Fitting a nanobody to a charged and greasy site on an acetyltransferase

A surface that mixes charged and hydrophobic side chains poses a double problem: a binder has to cover the greasy patches without leaving nearby charges cut off from both water and partners. This site on a GCN5-related N-acetyltransferase from Cyanobacteriota is such a surface, spread over helices, strands and loops. All structures and binding effects described here are predictions, not measurements, and may be mistaken.

The target sequence is: MMTNPAKHTLQLDDFTMRSLQPADLDALAAIWADPEVTRFLPSRGVPIPRENAEKSLKSFINHWQQRGYGVWAIIENDSARMVGYCGLRYLDEIDEVEVLYGLAKEYWGRGIATQAAKAAVSYGFNVANLDKLIAMALPDNFASRRVIEKAGLQYEKQIHIFNLDVLYYCAKR

The starting nanobody is: QLQLVESGGGLVQAGGSMRLSCAASRNKDLNEWGWHRQAPGKQRELVAKIYDGRTDYADSVKGRFTISRDNTKNTVYLQMNSLKVEDTAVYYCAAWDPQYILYYWGQGTQVTVSS

Predicted starting complex, target first:
């Protein structure tokens, strides 16, 4: 079983998706230190400490090894800078595979999340051979809801999970 | 859904001891377990946390409170000794879920220290 980032690489327009690596900690921690980013995460605007980001990064890297799919770093081709993340994670809480993503704020509004989410969804159905994908968004996160819809997921219901009321979207192969 | 369930709270006289327990309702790889407390009319404050075998305590409880973890039972404890009336609060358990990028919080358990 290979965990080589190049093995799972996906090409977008000006960006490359590759699996997360331990060296991505600084970039990931910087993204999650921004309360504008974490406003739309369960912490609702509380920055995530670097030590917690490190544990989450290890968890995402391990997810690739265990399941053959996971979360990619989004790398700007020209600068080689990590600008965000996007991918697929198993949610044992509800036995579903979720599409998730986040970008550094300076990269919002450029269509990057939509391109990444579409690529992740295609990977999930065609490479990982998954049967169903979901995504969840806070009702007031209109940008995320639009990205989810453009990635091919359809609104299904509102659910209560992680002490939040979220909109639940689904796509089946 | 996973829940953190606190137990062990109640009424105790000043100078006494009490042990709180917090267990996850199912097995999951959680880290950065901690205890917070909220006294009436005050903000919730960190009391103690344990992360990778390291412990950290609020100044007001150092030397009196001890946090410990039993990884085999997915349970964290708070041993509270030499209790003071000002330790009266609702005590909450929290744990970091690195997979979901969130903290779970317990419902809280009341600790009342009488003079």

Residues are numbered sequentially along each chain, not by an antibody scheme. Of the nanobody's three binding loops, CDR1 and CDR2 meet mostly charged target residues, while CDR3 meets both polar and hydrophobic ones. Each mutant is made from the running best and compared with it.

The first mutant is Y103R, at a CDR3 tyrosine that hydrogen bonds to target N52. The calculation is indifferent, and the starting design stays. Arginine bonds to N52 as well, so it seems able to fill the same polar role.

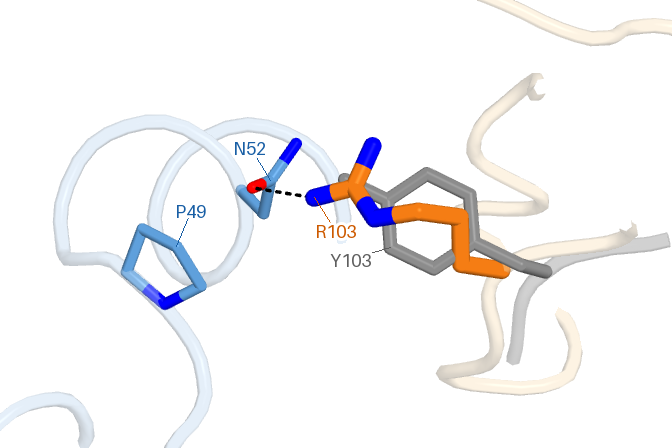
Y103R, with the old side chain in gray, the new one in orange, and target P49 and N52 in blue. These views use one predicted model apiece and draw its polar contacts as dashes; the description keeps to bonds found in a majority of the models.

Y100F removes the hydroxyl from a CDR3 tyrosine that lies against target L91, E93 and F162 and hydrogen bonds to D92 and the backbone of D92 and E93. It is disfavored. Phenylalanine keeps the packing and adds target R89, but loses those bonds. A rigid ring without a polar tip may be a poor match for this acidic loop.

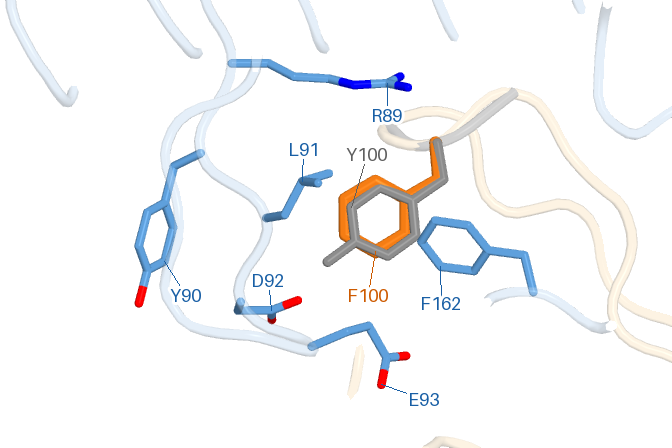
Y100F beside target R89, L91, D92, E93 and F162.

P98M replaces a CDR3 proline that rests on K55 and S56 of a target helix, its backbone bonded to S56. The calculation strongly disfavors it. No reliable bound arrangement emerges, perhaps because methionine is too long for the space or the loop needs proline's stiffness.

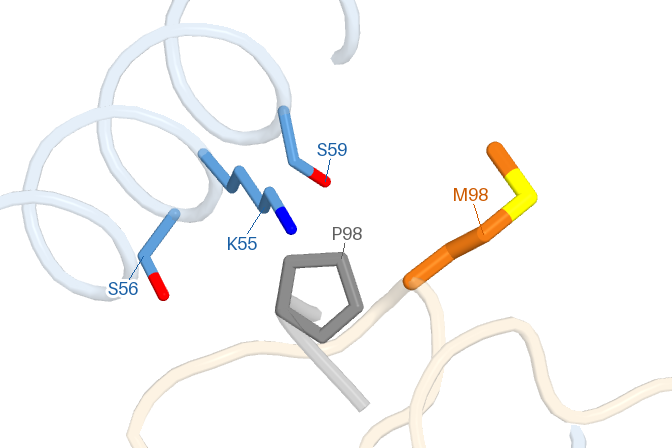
P98M with target K55, S56 and S59.

I101V trims one carbon from the CDR3 residue touching target W32 and F60. This mutant is favored and becomes the running best. Valine touches the same aromatic rings, so the contacts do not explain the gain, though a smaller branch may fit more easily.

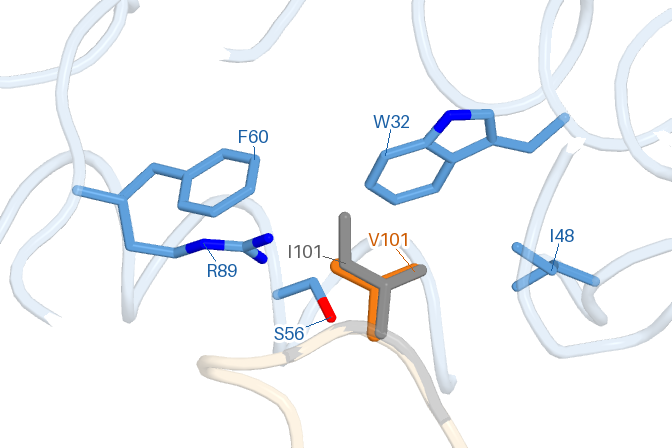
I101V near target W32, I48 and F60.

K28Y/N31Q/E32H/K49R alters CDR1 and CDR2. Binder K28 and K49 only graze target D92 and E51, respectively, and N31 leans on target K55. Binder E32 bonds to target N52 while sitting near the like charge of E51. The set is strongly disfavored. The nanobody cannot be placed with confidence, and no single substitution can be blamed.

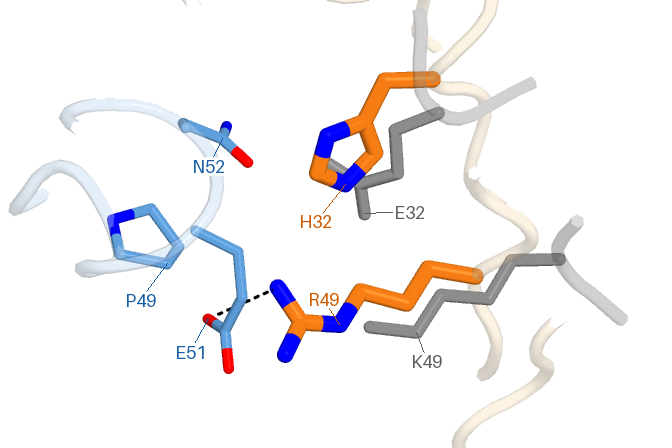
E32H and K49R with target P49, E51 and N52.

R26G/N31Q/D52Q/Q99T reaches all three loops. Binder R26 forms salt bridges with target D92 and E93, N31 touches target K55, binder D52 pairs with that lysine, and Q99 hydrogen bonds to target R89 and Y90. The calculation disfavors this mutant by a wide margin. The new residues at 26, 31 and 52 make no lasting contact, while T99 keeps the backbone bond to R89 and adds one to target S59. The lost salt bridges are a plausible cause, even though binder E32 now pairs with K55.

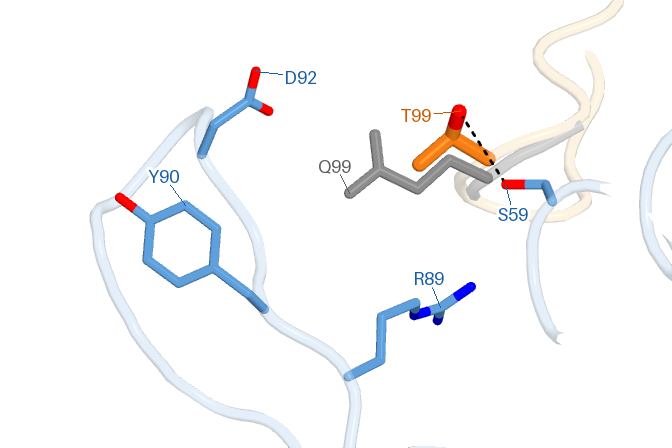
Q99T with target S59, R89, Y90 and D92.

In K28T/W96Y/P98A/Y103W, the largest residue replaced is CDR3's W96, which lies against target I48 and N52 and bonds to S56 and the N52 backbone. Binder K28 brushes target D92, P98 sits on the helix, and Y103 bonds to N52. The combination is disfavored. Y96 and A98 keep most of the old contacts, but T28 has no steady partner, W103 hardly reaches N52, and binder R26 loses its bridge to D92. Any of these could contribute.

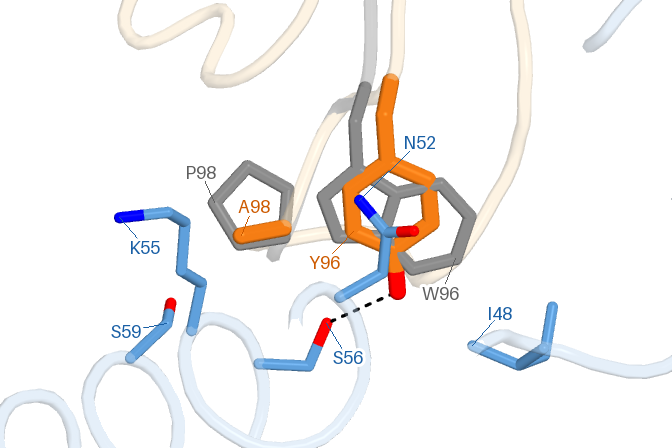
W96Y and P98A with target I48, N52, K55 and S56.

W96Y alone changes only the tryptophan that meets target I48, N52 and S56. The calculation favors it, and it joins I101V in the running best. Tyrosine keeps the packing and the S56 bond but drops the bond to the N52 backbone. Elsewhere, binder Q99 gains a bond to target D92, while L2, R26 and Y100 lose polar links to that acidic loop. The smaller ring may let CDR3 settle differently. The previous mutant's penalty evidently involved its other substitutions.

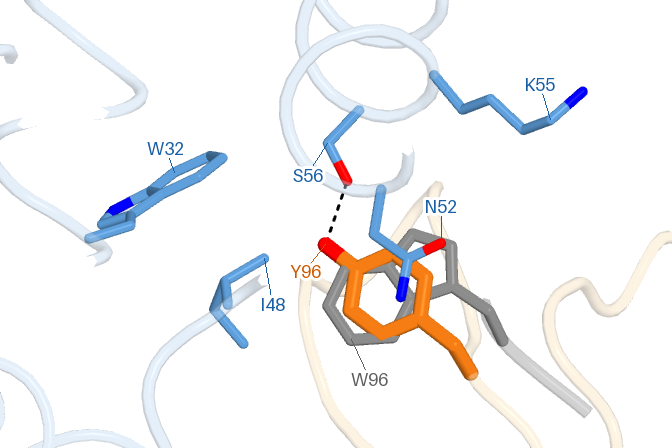
W96Y among target W32, I48, N52 and S56.

Y96A cuts that tyrosine, with its contacts to target I48, N52 and S56, down to a methyl group. It is heavily disfavored, and no dependable complex is predicted. The position probably needs a sizable side chain to cover this patch.

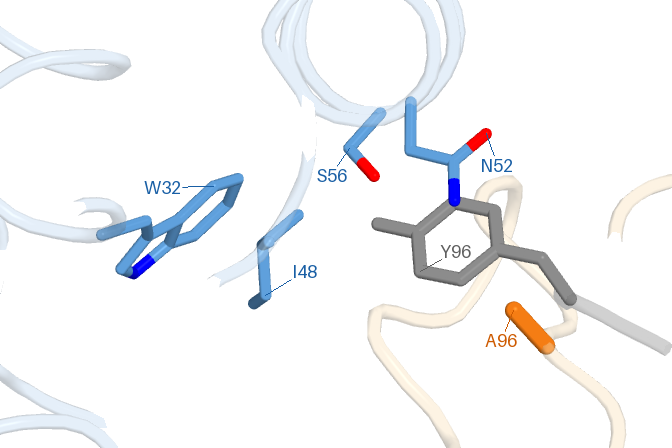
Y96A with target W32, I48, N52 and S56.

Y96L/Q99E/Y100E/V101L rewrites much of CDR3. On the target, Y96 covers I48 and N52, Q99 bonds to R89 and D92, Y100 lies against R89, L91, E93 and F162, and V101 meets W32 and F60. The calculation strongly disfavors the result and finds no convincing placement. Removing aromatic rings while adding negative charge beside an acidic loop is a likely cause, but the effects cannot be separated.

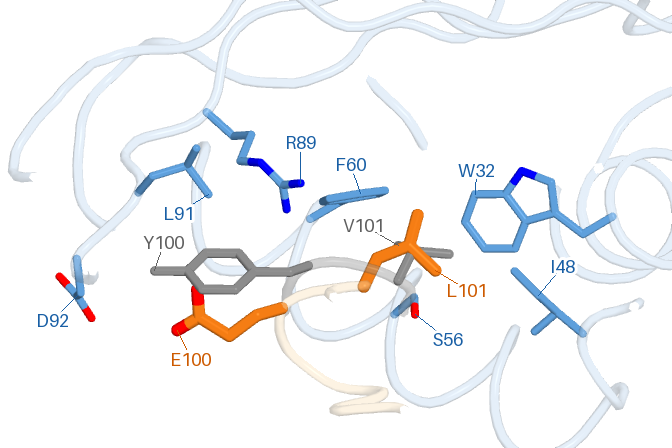
Y100E and V101L with target W32, F60, R89, L91 and D92.

Next comes K28N/N31R/L102F/Y103L. Binder K28 currently has no stable partner, N31 contacts target N52 and K55, L102 sits against target P42 and F162, and Y103 bonds to N52. This mutant is sharply disfavored. F102 keeps the same neighbors and L103 finds target V46, but N28 and R31 hold nothing, and framework Q1 loses its grip on target H160, I161 and F162. Repulsion between the new arginine and K55 may play a part.

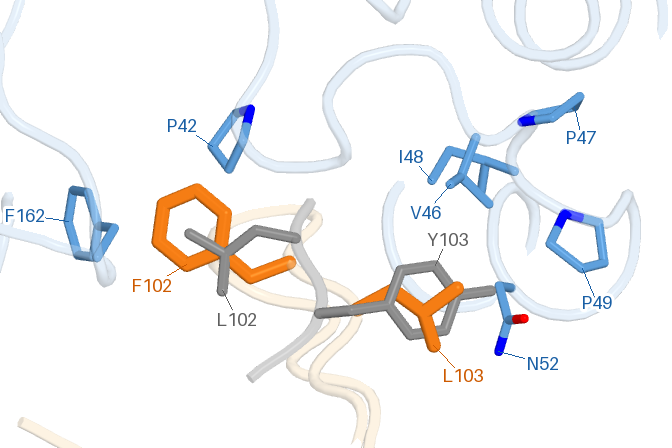
Y103L and L102F with target P42, V46, N52 and F162.

Q99A shortens a glutamine that bonds to target D92 through its side chain and to R89 through its backbone. It is neither favored nor disfavored, and is not kept. The backbone bond survives, and binder L2, R26 and Y100 regain their links to the acidic loop, which may offset the loss.

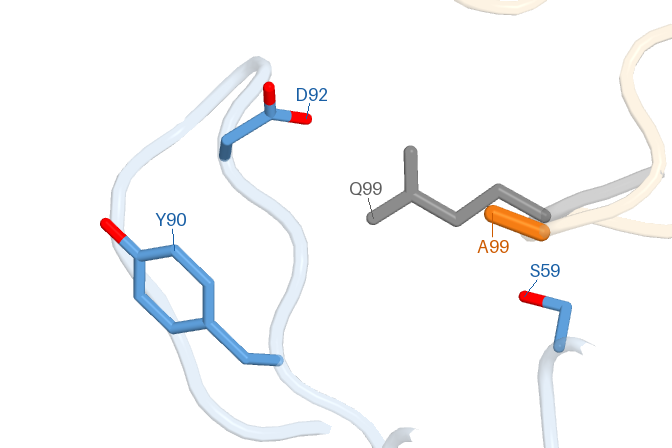
Q99A near target S59, Y90 and D92.

L102V shrinks the CDR3 leucine resting on target P42 and F162. The calculation sees little difference, so leucine stays. Valine reaches both partners, suggesting that this hydrophobic contact tolerates a smaller side chain.

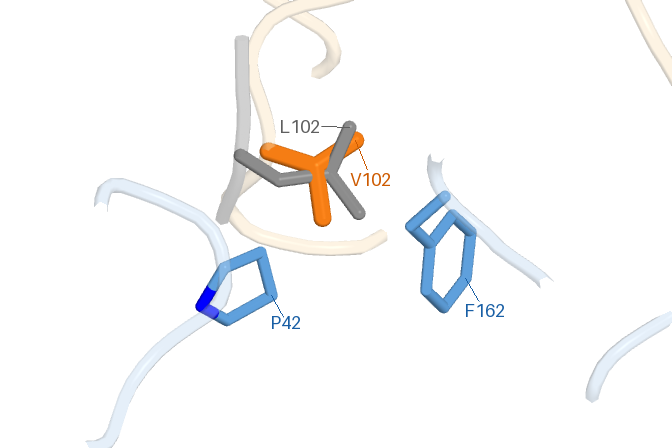
L102V with target P42 and F162.

N31D/D97R/Q99A/Y103W changes charges in CDR1 and CDR3. Binder N31 contacts target N52 and K55, D97 has no regular target contact, Q99 bonds to target R89 and D92, and Y103 to N52. The mutant is favored, and all four substitutions enter the running best. D31 forms a salt bridge with K55, R97 bridges to target D92 and E93, and binder K28 now pairs with D92. A99 keeps its backbone bond, while W103 only skims N52. Better charge matching is the likely reason, although neither charge substitution is tested alone.

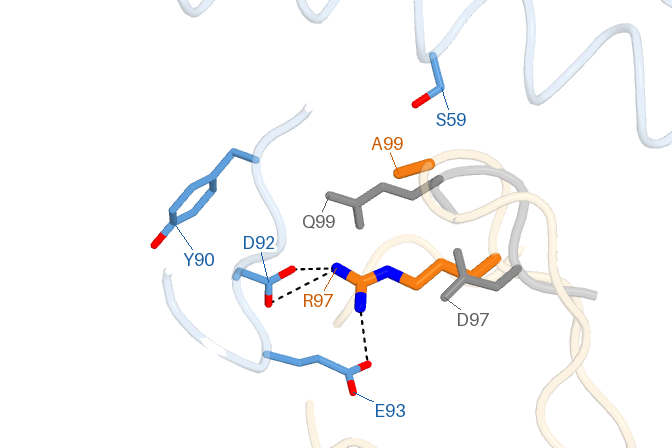
Q99A and D97R with target Y90, D92 and E93.

Y100G deletes the side chain that lies on target L91, E93 and F162 and bonds to the acidic loop. The calculation disfavors it severely. Glycine retains only a faint touch on target R89, and binder Y104 stops packing against E93. Lost surface and a floppier loop probably both contribute.

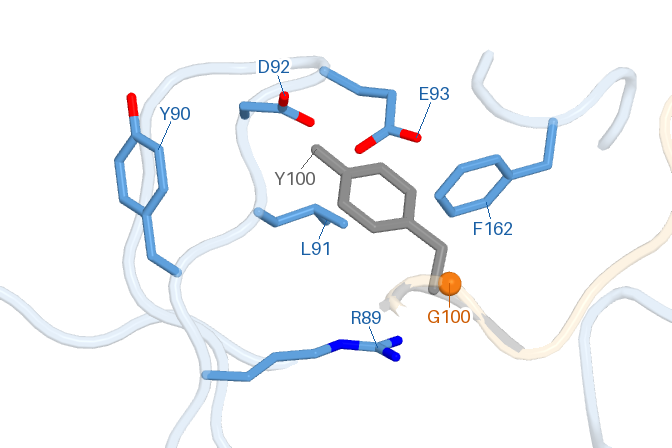
Y100G beside target R89, L91, D92, E93 and F162.

Y100M exchanges the same tyrosine, with its packing and hydrogen bonds, for a flexible nonpolar chain. The outcome is about even, and tyrosine stays. Methionine contacts target L91 and F162 without those bonds, and binder Y96 picks up target I48. The hydroxyl is therefore not indispensable, and methionine may mold to the patch in a way phenylalanine cannot.

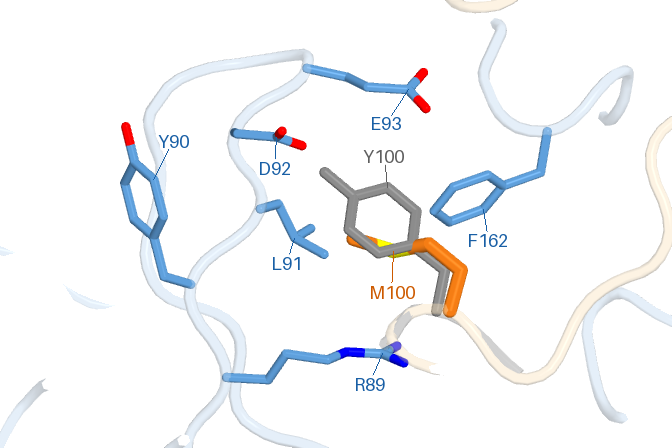
Y100M beside target R89, L91, D92, E93 and F162.

The best design overall is N31D/W96Y/D97R/Q99A/I101V/Y103W. The calculation strongly favors it over the start, and its interface is predicted with confidence.

Its sequence is: QLQLVESGGGLVQAGGSMRLSCAASRNKDLDEWGWHRQAPGKQRELVAKIYDGRTDYADSVKGRFTISRDNTKNTVYLQMNSLKVEDTAVYYCAAYRPAYVLWYWGQGTQVTVSS

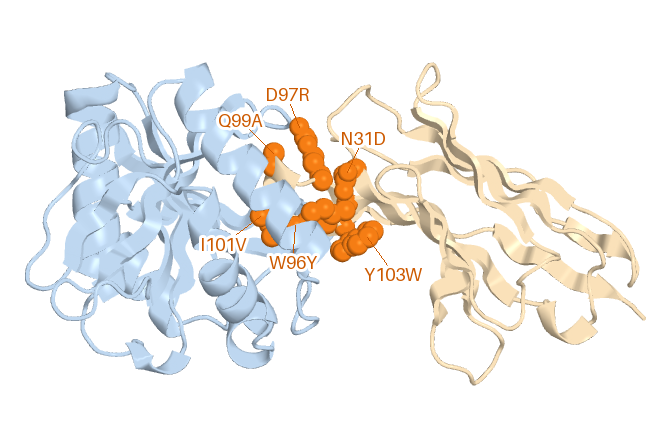
The final complex, with the target in pale blue, the nanobody in pale orange, and side chains that differ from the start as orange spheres.

For this target, the predictions favor an interface carried by CDR3. They prefer tyrosine to tryptophan at binder position 96, proline to methionine at 98, and a compact valine at 101 against target W32 and F60. Position 100 should cover target L91 and F162, with tyrosine or methionine ahead of phenylalanine. There is more freedom at 99, which bonds through its backbone, at 102, where leucine or valine serves, and at 103.

Around that core, the predictions appear to favor complementary charges: acids at binder positions 31 and 52 facing target K55, and bases at 28 and 97 facing the target's D92 and E93 loop, although this evidence comes from combined substitutions. They argue against stripping 96 or 100 to a tiny residue, and against combinations that break several salt bridges or bring more acid toward that loop.